Substitutions in a nanobody directed at ketosteroid isomerase

This site on ketosteroid isomerase from Actinomycetes poses a mixed chemical problem. Proline-rich loops and a tyrosine offer surfaces for nonpolar packing, but they lie among acidic residues and arginines that need polar partners. The structures and binding effects described here are all computed, and confirming them would take experiments.

Target sequence: MIDNATRLIMGDNTDRVADLYAEPTYVLHPLQPDIPPLITHDDFRRHGAALLERMGRPDSHRAVDIVVHATIDPELVVTEFRYETTLNGVIMVTPCVWVTRVREGRVVEARDYNGEPRPSGPTPGTR

Starting nanobody: EVQLVESGGGLVQPGGSLRLSCAASDYSFSNFLVGWYRQAPGKGREFVAAISNDGYTSYADSVKGRFTISRDNSKNTVYLQMNSLRAEDTAVYYCAARDLSGGGTDYWGQGTQVTVSS

A model of the two together, with the target as the first chain:
């Protein structure tokens, strides 16, 4: 789910927005308050397109070190992960925590706490 | 328990206008995400428009530029202004609301008929 949502945001898997998110949904980015709530599937497509226009398509963008925490509310999950984004040869790492309400297999509400991207150290692929 | 009541449906000629209303009987809408869906005969229910508790709006592509969703929290009501109506807009229109302040419970109205015919 996180991998597919990650690809959707970067303009990949756009046909799968209906599989991942309800319509309407309510997805907030509390650490980037200039991003309006994403409510419709088209809002997600426009958000991804705007990111690609501003920053360009990265060489890679993926979610790694994914840890999922169930809560006492069976619909509500907390997911910790990091984005690893390679753009123009630079690897950026973004720590993330998403608080997500899932109903009938689709996201109906979310708060996506995406931290500040920071340059990474040596590339992990040499291991 | 939240009860949603739609009103404002009816018969209208192509190019005409209608305004739908959705009101909650016992509760303030101020913390709800409110949306409109429609279902034409023989088709599935489709999303039309939504408005968040903070007033952000979003629309299906088929209605952009013709329909406007708005809310008046003093009247505890959400409106769908439908302009430039076409035959393909003929459907039963449903109000739906999601409580954003708690467990995210969804509520649905009974629907109101909109018919666009010459």
């Amino acid at each position: 789910m996180i991998d597919n949502a990650t690809r959707l945001i970067m303009g990949d898997n756009t046909d799968r927005v209906a599989d991942l998110y309800a319509e309407p949904t309510y997805v907030l980015h509390p650490l980037q308050p200039d991003i309006p709530p994403l409510i419709t599937h088209d809002d997600f497509r426009r958000h991804g397109a705007a990111l690609l226009e501003r920053m360009g398509r990265p060489d890679s963008h993926r979610a790694v070190d994914i840890v999922v925490h169930a809560t006492i509310d069976p619909e509500l999950v907390v997911t910790e992960f990091r984005y690893e984004t390679t753009l123009n040869g630079v690897i950026m790492v973004t720590p993330c925590v998403w608080v997500t309400r899932v109903r009938e297999g689709r996201v109906v509400e979310a708060r996506d706490y995406n931290g500040e991207p920071r340059p990474s150290g040596p590339t992990p692929g040499t291991r | 328990e939240v009860q949603l009541v739609e009103s404002g449906g009816g018969l209208v000629q192509p190019g005409g206008s209608l305004r739908l209303s959705c009101a909650a009987s016992d509760y303030s809408f101020s913390n709800f995400l409110v949306g409109w869906y429609r279902q034409a005969p023989g088709k599935g229910r489709e999303f039309v428009a939504a408005i968040s508790n903070d007033g952000y709006t979003s629309y299906a592509d088929s209605v952009k530029g013709r329909f406007t969703i708005s809310r008046d929290n003093s009247k505890n009501t959400v409106y769908l202004q439908m302009n430039s109506l076409r035959a393909e807009d003929t459907a039963v229109y449903y109000c739906a609301a999601r409580d954003l302040s708690g467990g995210g419970t969804d509520y649905w109205g009974q629907g109101t008929q909109v018919t666009v015919s010459s």

Numbering is sequential along each chain, not by an antibody scheme. All substitutions are in the binder, and each step is compared with the baseline, the best design so far.

For the Leu100Pro + Gly104Ala variant, predicted affinity declines. In the starting CDR3 loop, Leu100 rests against target Tyr26, and the Gly104 backbone hydrogen-bonds to target Arg103. The variant has no reliable placement on the target. Both substitutions restrict the backbone and may distort the loop, and neither is kept.

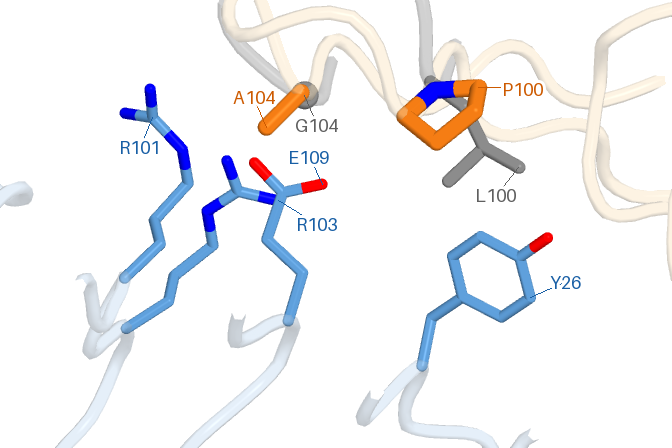
Leu100Pro + Gly104Ala is shown with target Tyr26, Arg101, Arg103 and Glu109, with old side chains in gray, new ones in orange and target residues in blue. Throughout, dashed lines are the polar contacts of just the one model drawn; the text follows the consensus of the predictions, so the two can differ.

The Tyr59Ser mutant is expected to bind more avidly than the baseline. Either side chain at this CDR2 position only grazes target Thr40, so direct contacts do not explain the gain. Binder Ala50 now meets target Pro24, which may reflect a small shift in seating. Ser59 is carried forward.

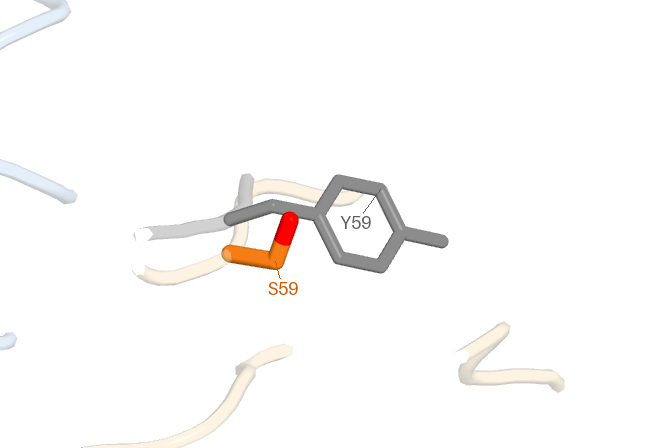
Tyr59Ser is shown with no target residue near enough to draw.

With Ser52Asp + Tyr56Trp + Arg98Tyr, the binder is predicted to bind more readily. In CDR2, Asp52 adds a hydrogen bond to the existing contact with target Tyr26, while Trp56 covers target Pro36 and Pro37 as tyrosine did. In CDR3, Arg98 bonded to the backbone of target Pro24 and Val108 but lay near the like charge of target Arg103. Tyr98 avoids that repulsion, lying against target Glu109 and hydrogen-bonding to it. Binder Leu33 and Ala50 lose contact with target Pro24, and binder Asn53 loses its bond to target Tyr26. All three substitutions are kept, with their separate contributions unknown.

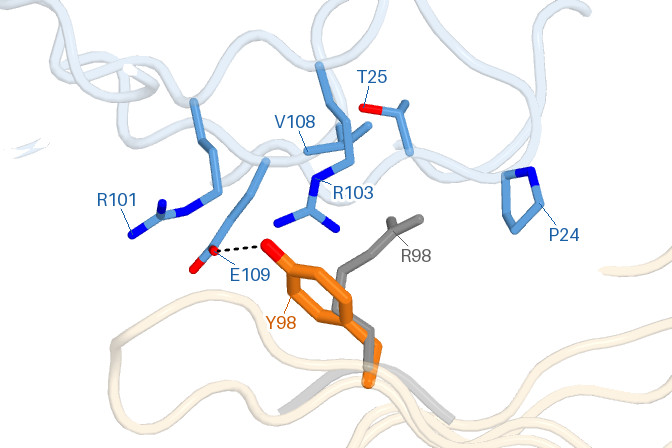
Arg98Tyr is shown with target Pro24, Arg103, Val108 and Glu109.

The next step introduces Leu33Phe + Trp56Tyr + Ser58His, which severely hurts predicted binding. In the baseline, CDR1 Leu33 touches target Tyr26, Trp56 covers the target prolines, and CDR2 Ser58 meets target Ile39 while bonding to target Asp43. No dependable complex emerges. Since earlier designs accommodate Tyr56, crowding at position 33 or 58 is the likelier cause. The baseline stands.

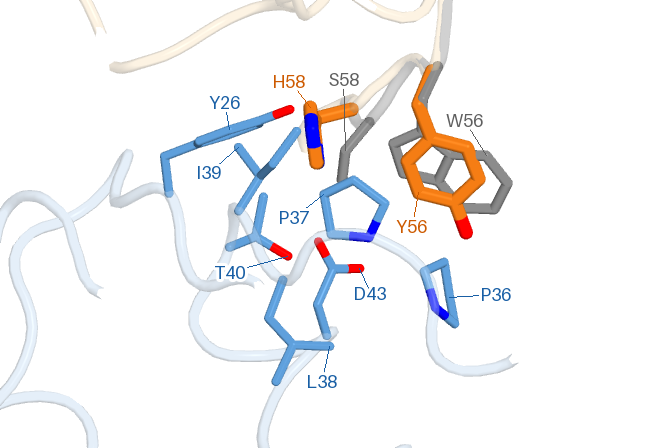
Trp56Tyr + Ser58His is overlaid on the earlier design's pose, beside target Pro36, Pro37, Ile39 and Asp43.

There is reason to expect that Trp56Leu + Ser59Arg + Leu100Glu makes binding much weaker. The binding geometry becomes uncertain. Leu56 removes an aromatic face from the target prolines, and Glu100 puts a charge where leucine met target Tyr26. Either could be costly, as could a long cationic chain at the peripheral position 59. None is retained.

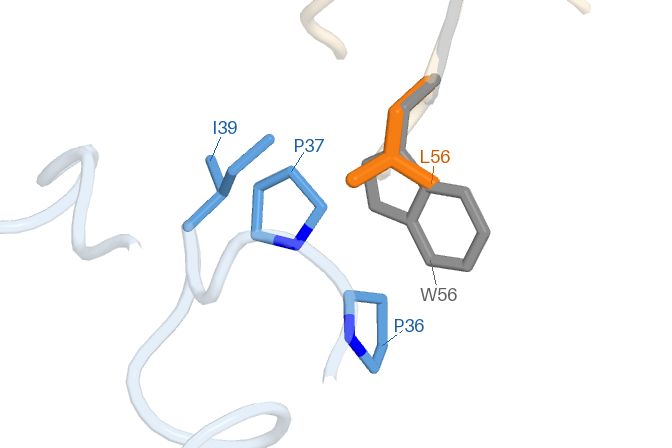
Trp56Leu is overlaid on the earlier design's pose, beside target Pro36, Pro37 and Ile39.

The Asp54Ser + Trp56Gly + Gly103Pro variant's engagement with the target is predicted to fade sharply. In the baseline, CDR2 Asp54 has no persistent contact, and CDR3 Gly103 only brushes target Arg101 and Arg103. The variant cannot be placed with confidence, plausibly because glycine at 56 leaves target Pro36 and Pro37 uncovered, although the other substitutions may contribute. The set is discarded.

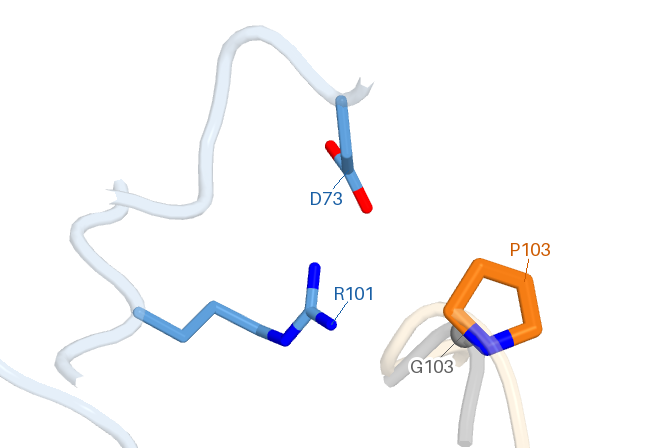
Gly103Pro is shown with target Asp73 and Arg101.

For the Asp52Gly variant, computed affinity declines steeply. Glycine has no side chain to reproduce the packing and hydrogen bond of Asp52 at target Tyr26, and no well-defined complex remains. Added loop flexibility may also play a part. This lone substitution ties the loss directly to position 52, and aspartate stays.

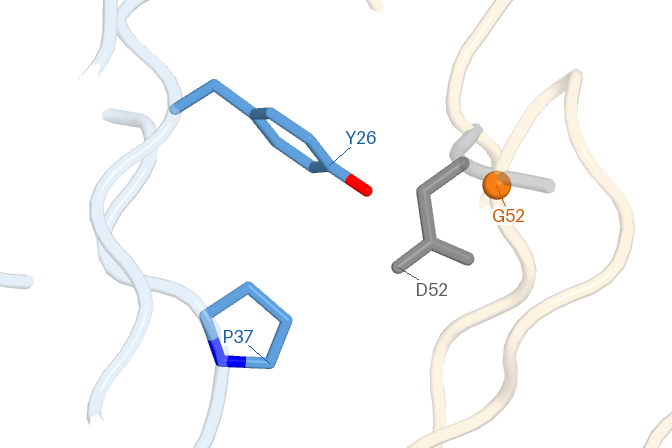
Asp52Gly is shown with target Tyr26 and Pro37.

The Tyr98Pro + Leu100Ile mutant is expected to bind far less avidly than the baseline. Its position on the target is unresolved. Proline cannot replace the hydrogen bond from Tyr98 to target Glu109 and may bend CDR3, while β-branched isoleucine may fit target Tyr26 less well than leucine. Both are dropped.

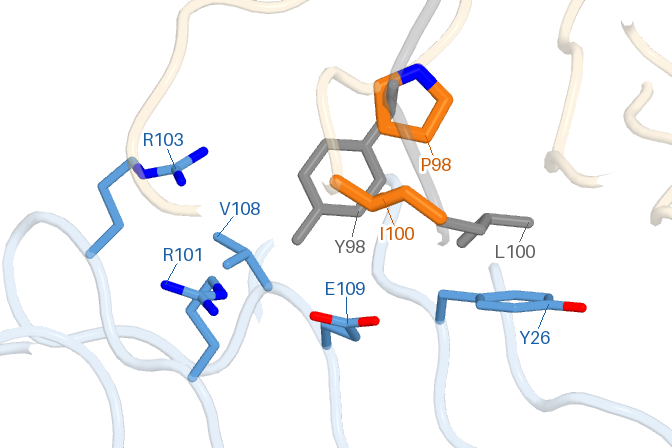
Tyr98Pro + Leu100Ile is shown with target Tyr26, Val108 and Glu109.

Carrying Tyr98Arg + Gly103Pro, the binder is predicted to bind less readily. Arg98 exchanges the contacts with target Glu109 for packing and a backbone bond at target Val108, and again approaches target Arg103. The Pro103 backbone bonds to that same arginine, so proline here is compatible with a defined complex. Renewed charge repulsion is a plausible cause of the decline, though it is not isolated. The baseline is unchanged.

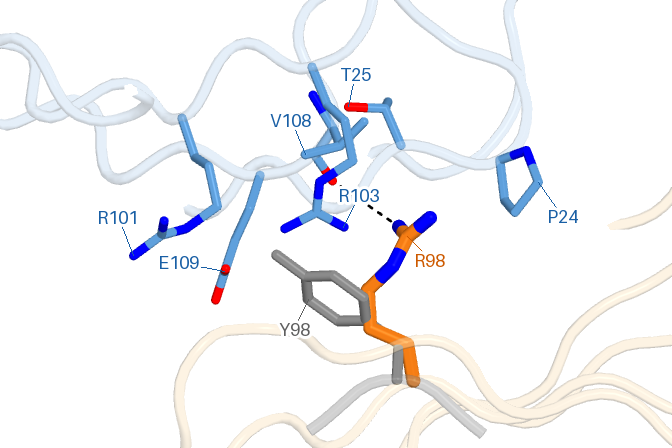
Tyr98Arg is shown with target Arg103, Val108 and Glu109.

Another step pairs Ser59Asp + Tyr98Thr and greatly hurts modelled binding. No trustworthy arrangement of the two proteins results. Threonine is probably too short to reach target Glu109 as Tyr98 does. Ser59 only skims target Thr40, but aspartate there may bring negative charge toward target Asp42 and Asp43. Neither substitution is kept.

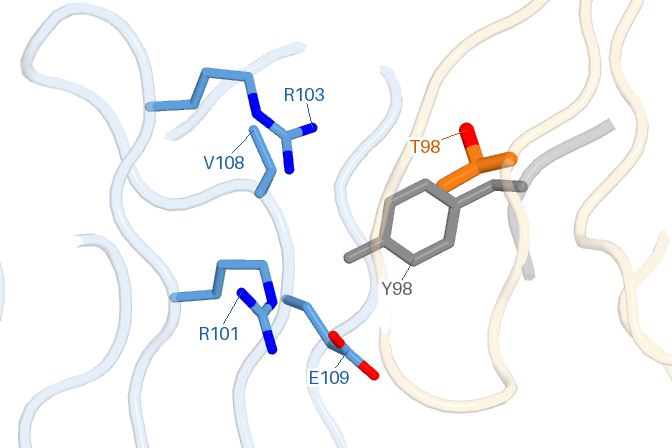
Tyr98Thr is shown with target Arg101, Arg103, Val108 and Glu109.

Tyr98His + Gly103Val + Gly104Val can be expected to make binding much weaker. The variant finds no clear binding mode. Histidine lacks the hydroxyl and reach that tyrosine offers target Glu109, and consecutive valines may disfavor the conformation that lets the backbone at binder position 104 bond to target Arg103. The baseline is retained.

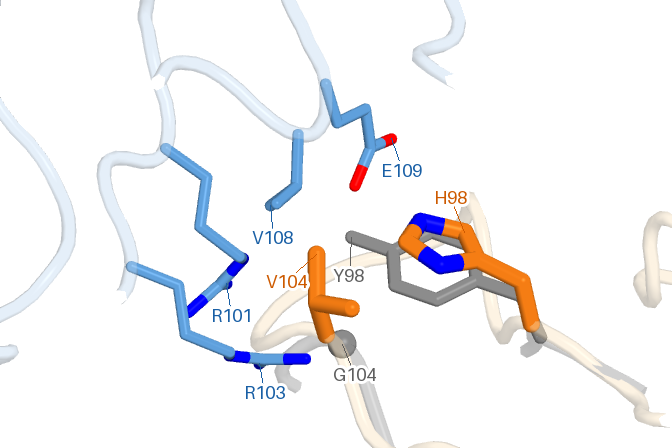
Tyr98His + Gly104Val is overlaid on the earlier design's pose, beside target Arg101, Arg103, Val108 and Glu109.

The Trp56Tyr + Ser59Tyr + Tyr98Arg variant's engagement is predicted to fade. These starting residues still form an interface. Tyr56 contacts target Pro36, Pro37 and Ile39, and binder Leu33 regains target Pro24, although Tyr59 makes no lasting contact. Arg98 recovers its bonds to the target backbone, but gives up the hydrogen bond to target Glu109 and sits near target Arg103. The added contacts apparently do not offset the costs, and the reversions are rejected.

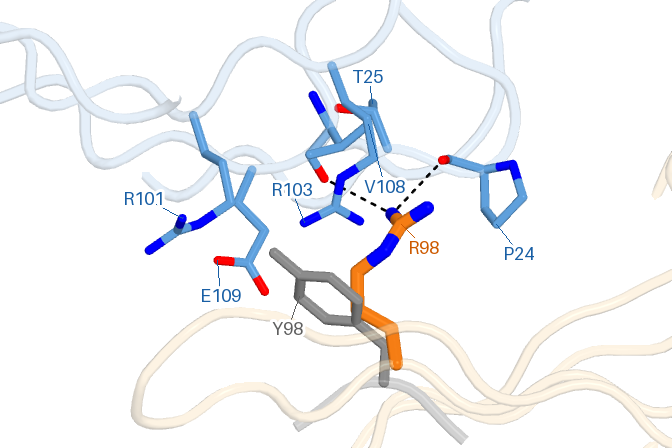
Tyr98Arg is shown with target Pro24, Arg103, Val108 and Glu109.

For the Ser30Gly + Asn53Pro variant, predicted affinity improves. Position 30 in CDR1 has no stable target contact before or after, and position 53 in CDR2 stays at the fringe of target Tyr26. Binder Ser58 regains a hydrogen bond to target Thr40. The effect seems indirect, perhaps through loop shape, and both substitutions join the baseline.

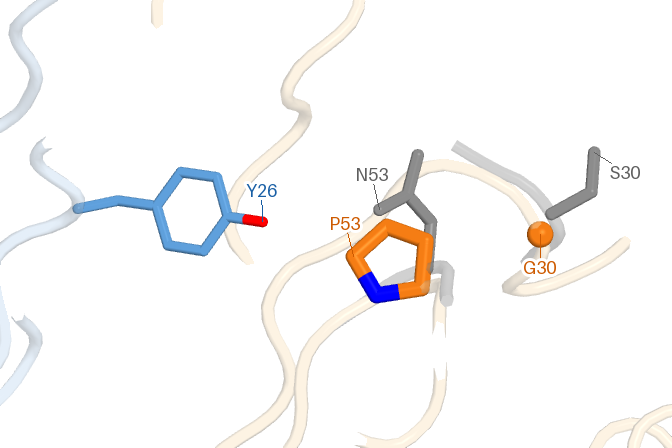
Ser30Gly + Asn53Pro is shown with target Tyr26.

The Ser28Thr + Gly103Asn + Asp106Glu mutant is expected to bind more avidly than the baseline. In CDR3, Asp106 has by now almost lost its original contact with target Arg103, whereas Glu106, one methylene longer, forms a salt bridge with it. Position 28 in CDR1 remains without a steady partner, and Asn103, like glycine, only brushes target Arg101 and Arg103. The salt bridge is the most visible change, but it is not tested alone. All three are carried forward.

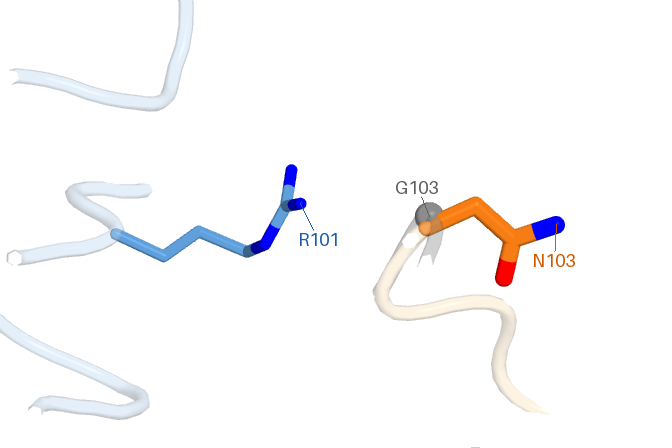
Gly103Asn is shown with target Arg101.

With Leu33Ile + Gly104Lys, the binder is predicted to bind far less readily. The complex is no longer reliably defined. Lysine adds bulk and positive charge where Gly104 bonded to target Arg103, and isoleucine may disturb the fit that Leu33 had with target Tyr26. The pair is not adopted.

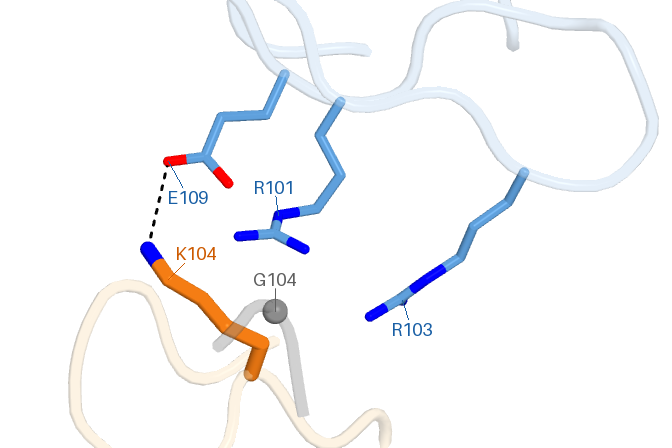
Gly104Lys is shown with target Arg101, Arg103 and Glu109.

The best design overall carries Ser28Thr + Ser30Gly + Ser52Asp + Asn53Pro + Tyr56Trp + Tyr59Ser + Arg98Tyr + Gly103Asn + Asp106Glu. It is predicted to bind far better than the starting nanobody, and its interface is modelled with confidence.

Final sequence: EVQLVESGGGLVQPGGSLRLSCAASDYTFGNFLVGWYRQAPGKGREFVAAIDPDGWTSSADSVKGRFTISRDNSKNTVYLQMNSLRAEDTAVYYCAAYDLSGNGTEYWGQGTQVTVSS

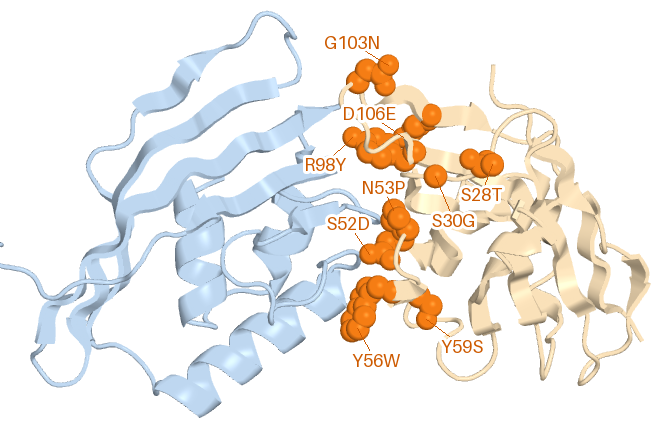
The final complex is shown with the target in pale blue, the binder in pale orange and the substituted side chains as orange spheres.

The predictions favor a binder that surrounds target Tyr26 with leucines at 33 and 100 and a short hydrogen-bonding side chain at 52, where the support for aspartate over glycine is direct. They favor an aromatic ring at binder position 56 over target Pro36 and Pro37, and a small hydroxyl at 58 for target Thr40 and Asp43. The binder framework, never varied at these positions, supplies Tyr37 and Phe47 against target Pro24 and a salt bridge from Lys64 to target Asp42. In CDR3, the preferred combination is a neutral Tyr98 reaching target Glu109, glycines at 102 and 104 whose backbones bond to target Arg101 and Arg103, and an acid at 106 long enough to pair with target Arg103.

The predictions disfavor removing the side chain at binder position 52. With less certainty, because the substitutions come in groups, they also disfavor positive charge near the target arginines, nonaromatic residues at 56, shorter side chains at 98, extra bulk at 58, and replacement of Leu33, Leu100 or Gly104.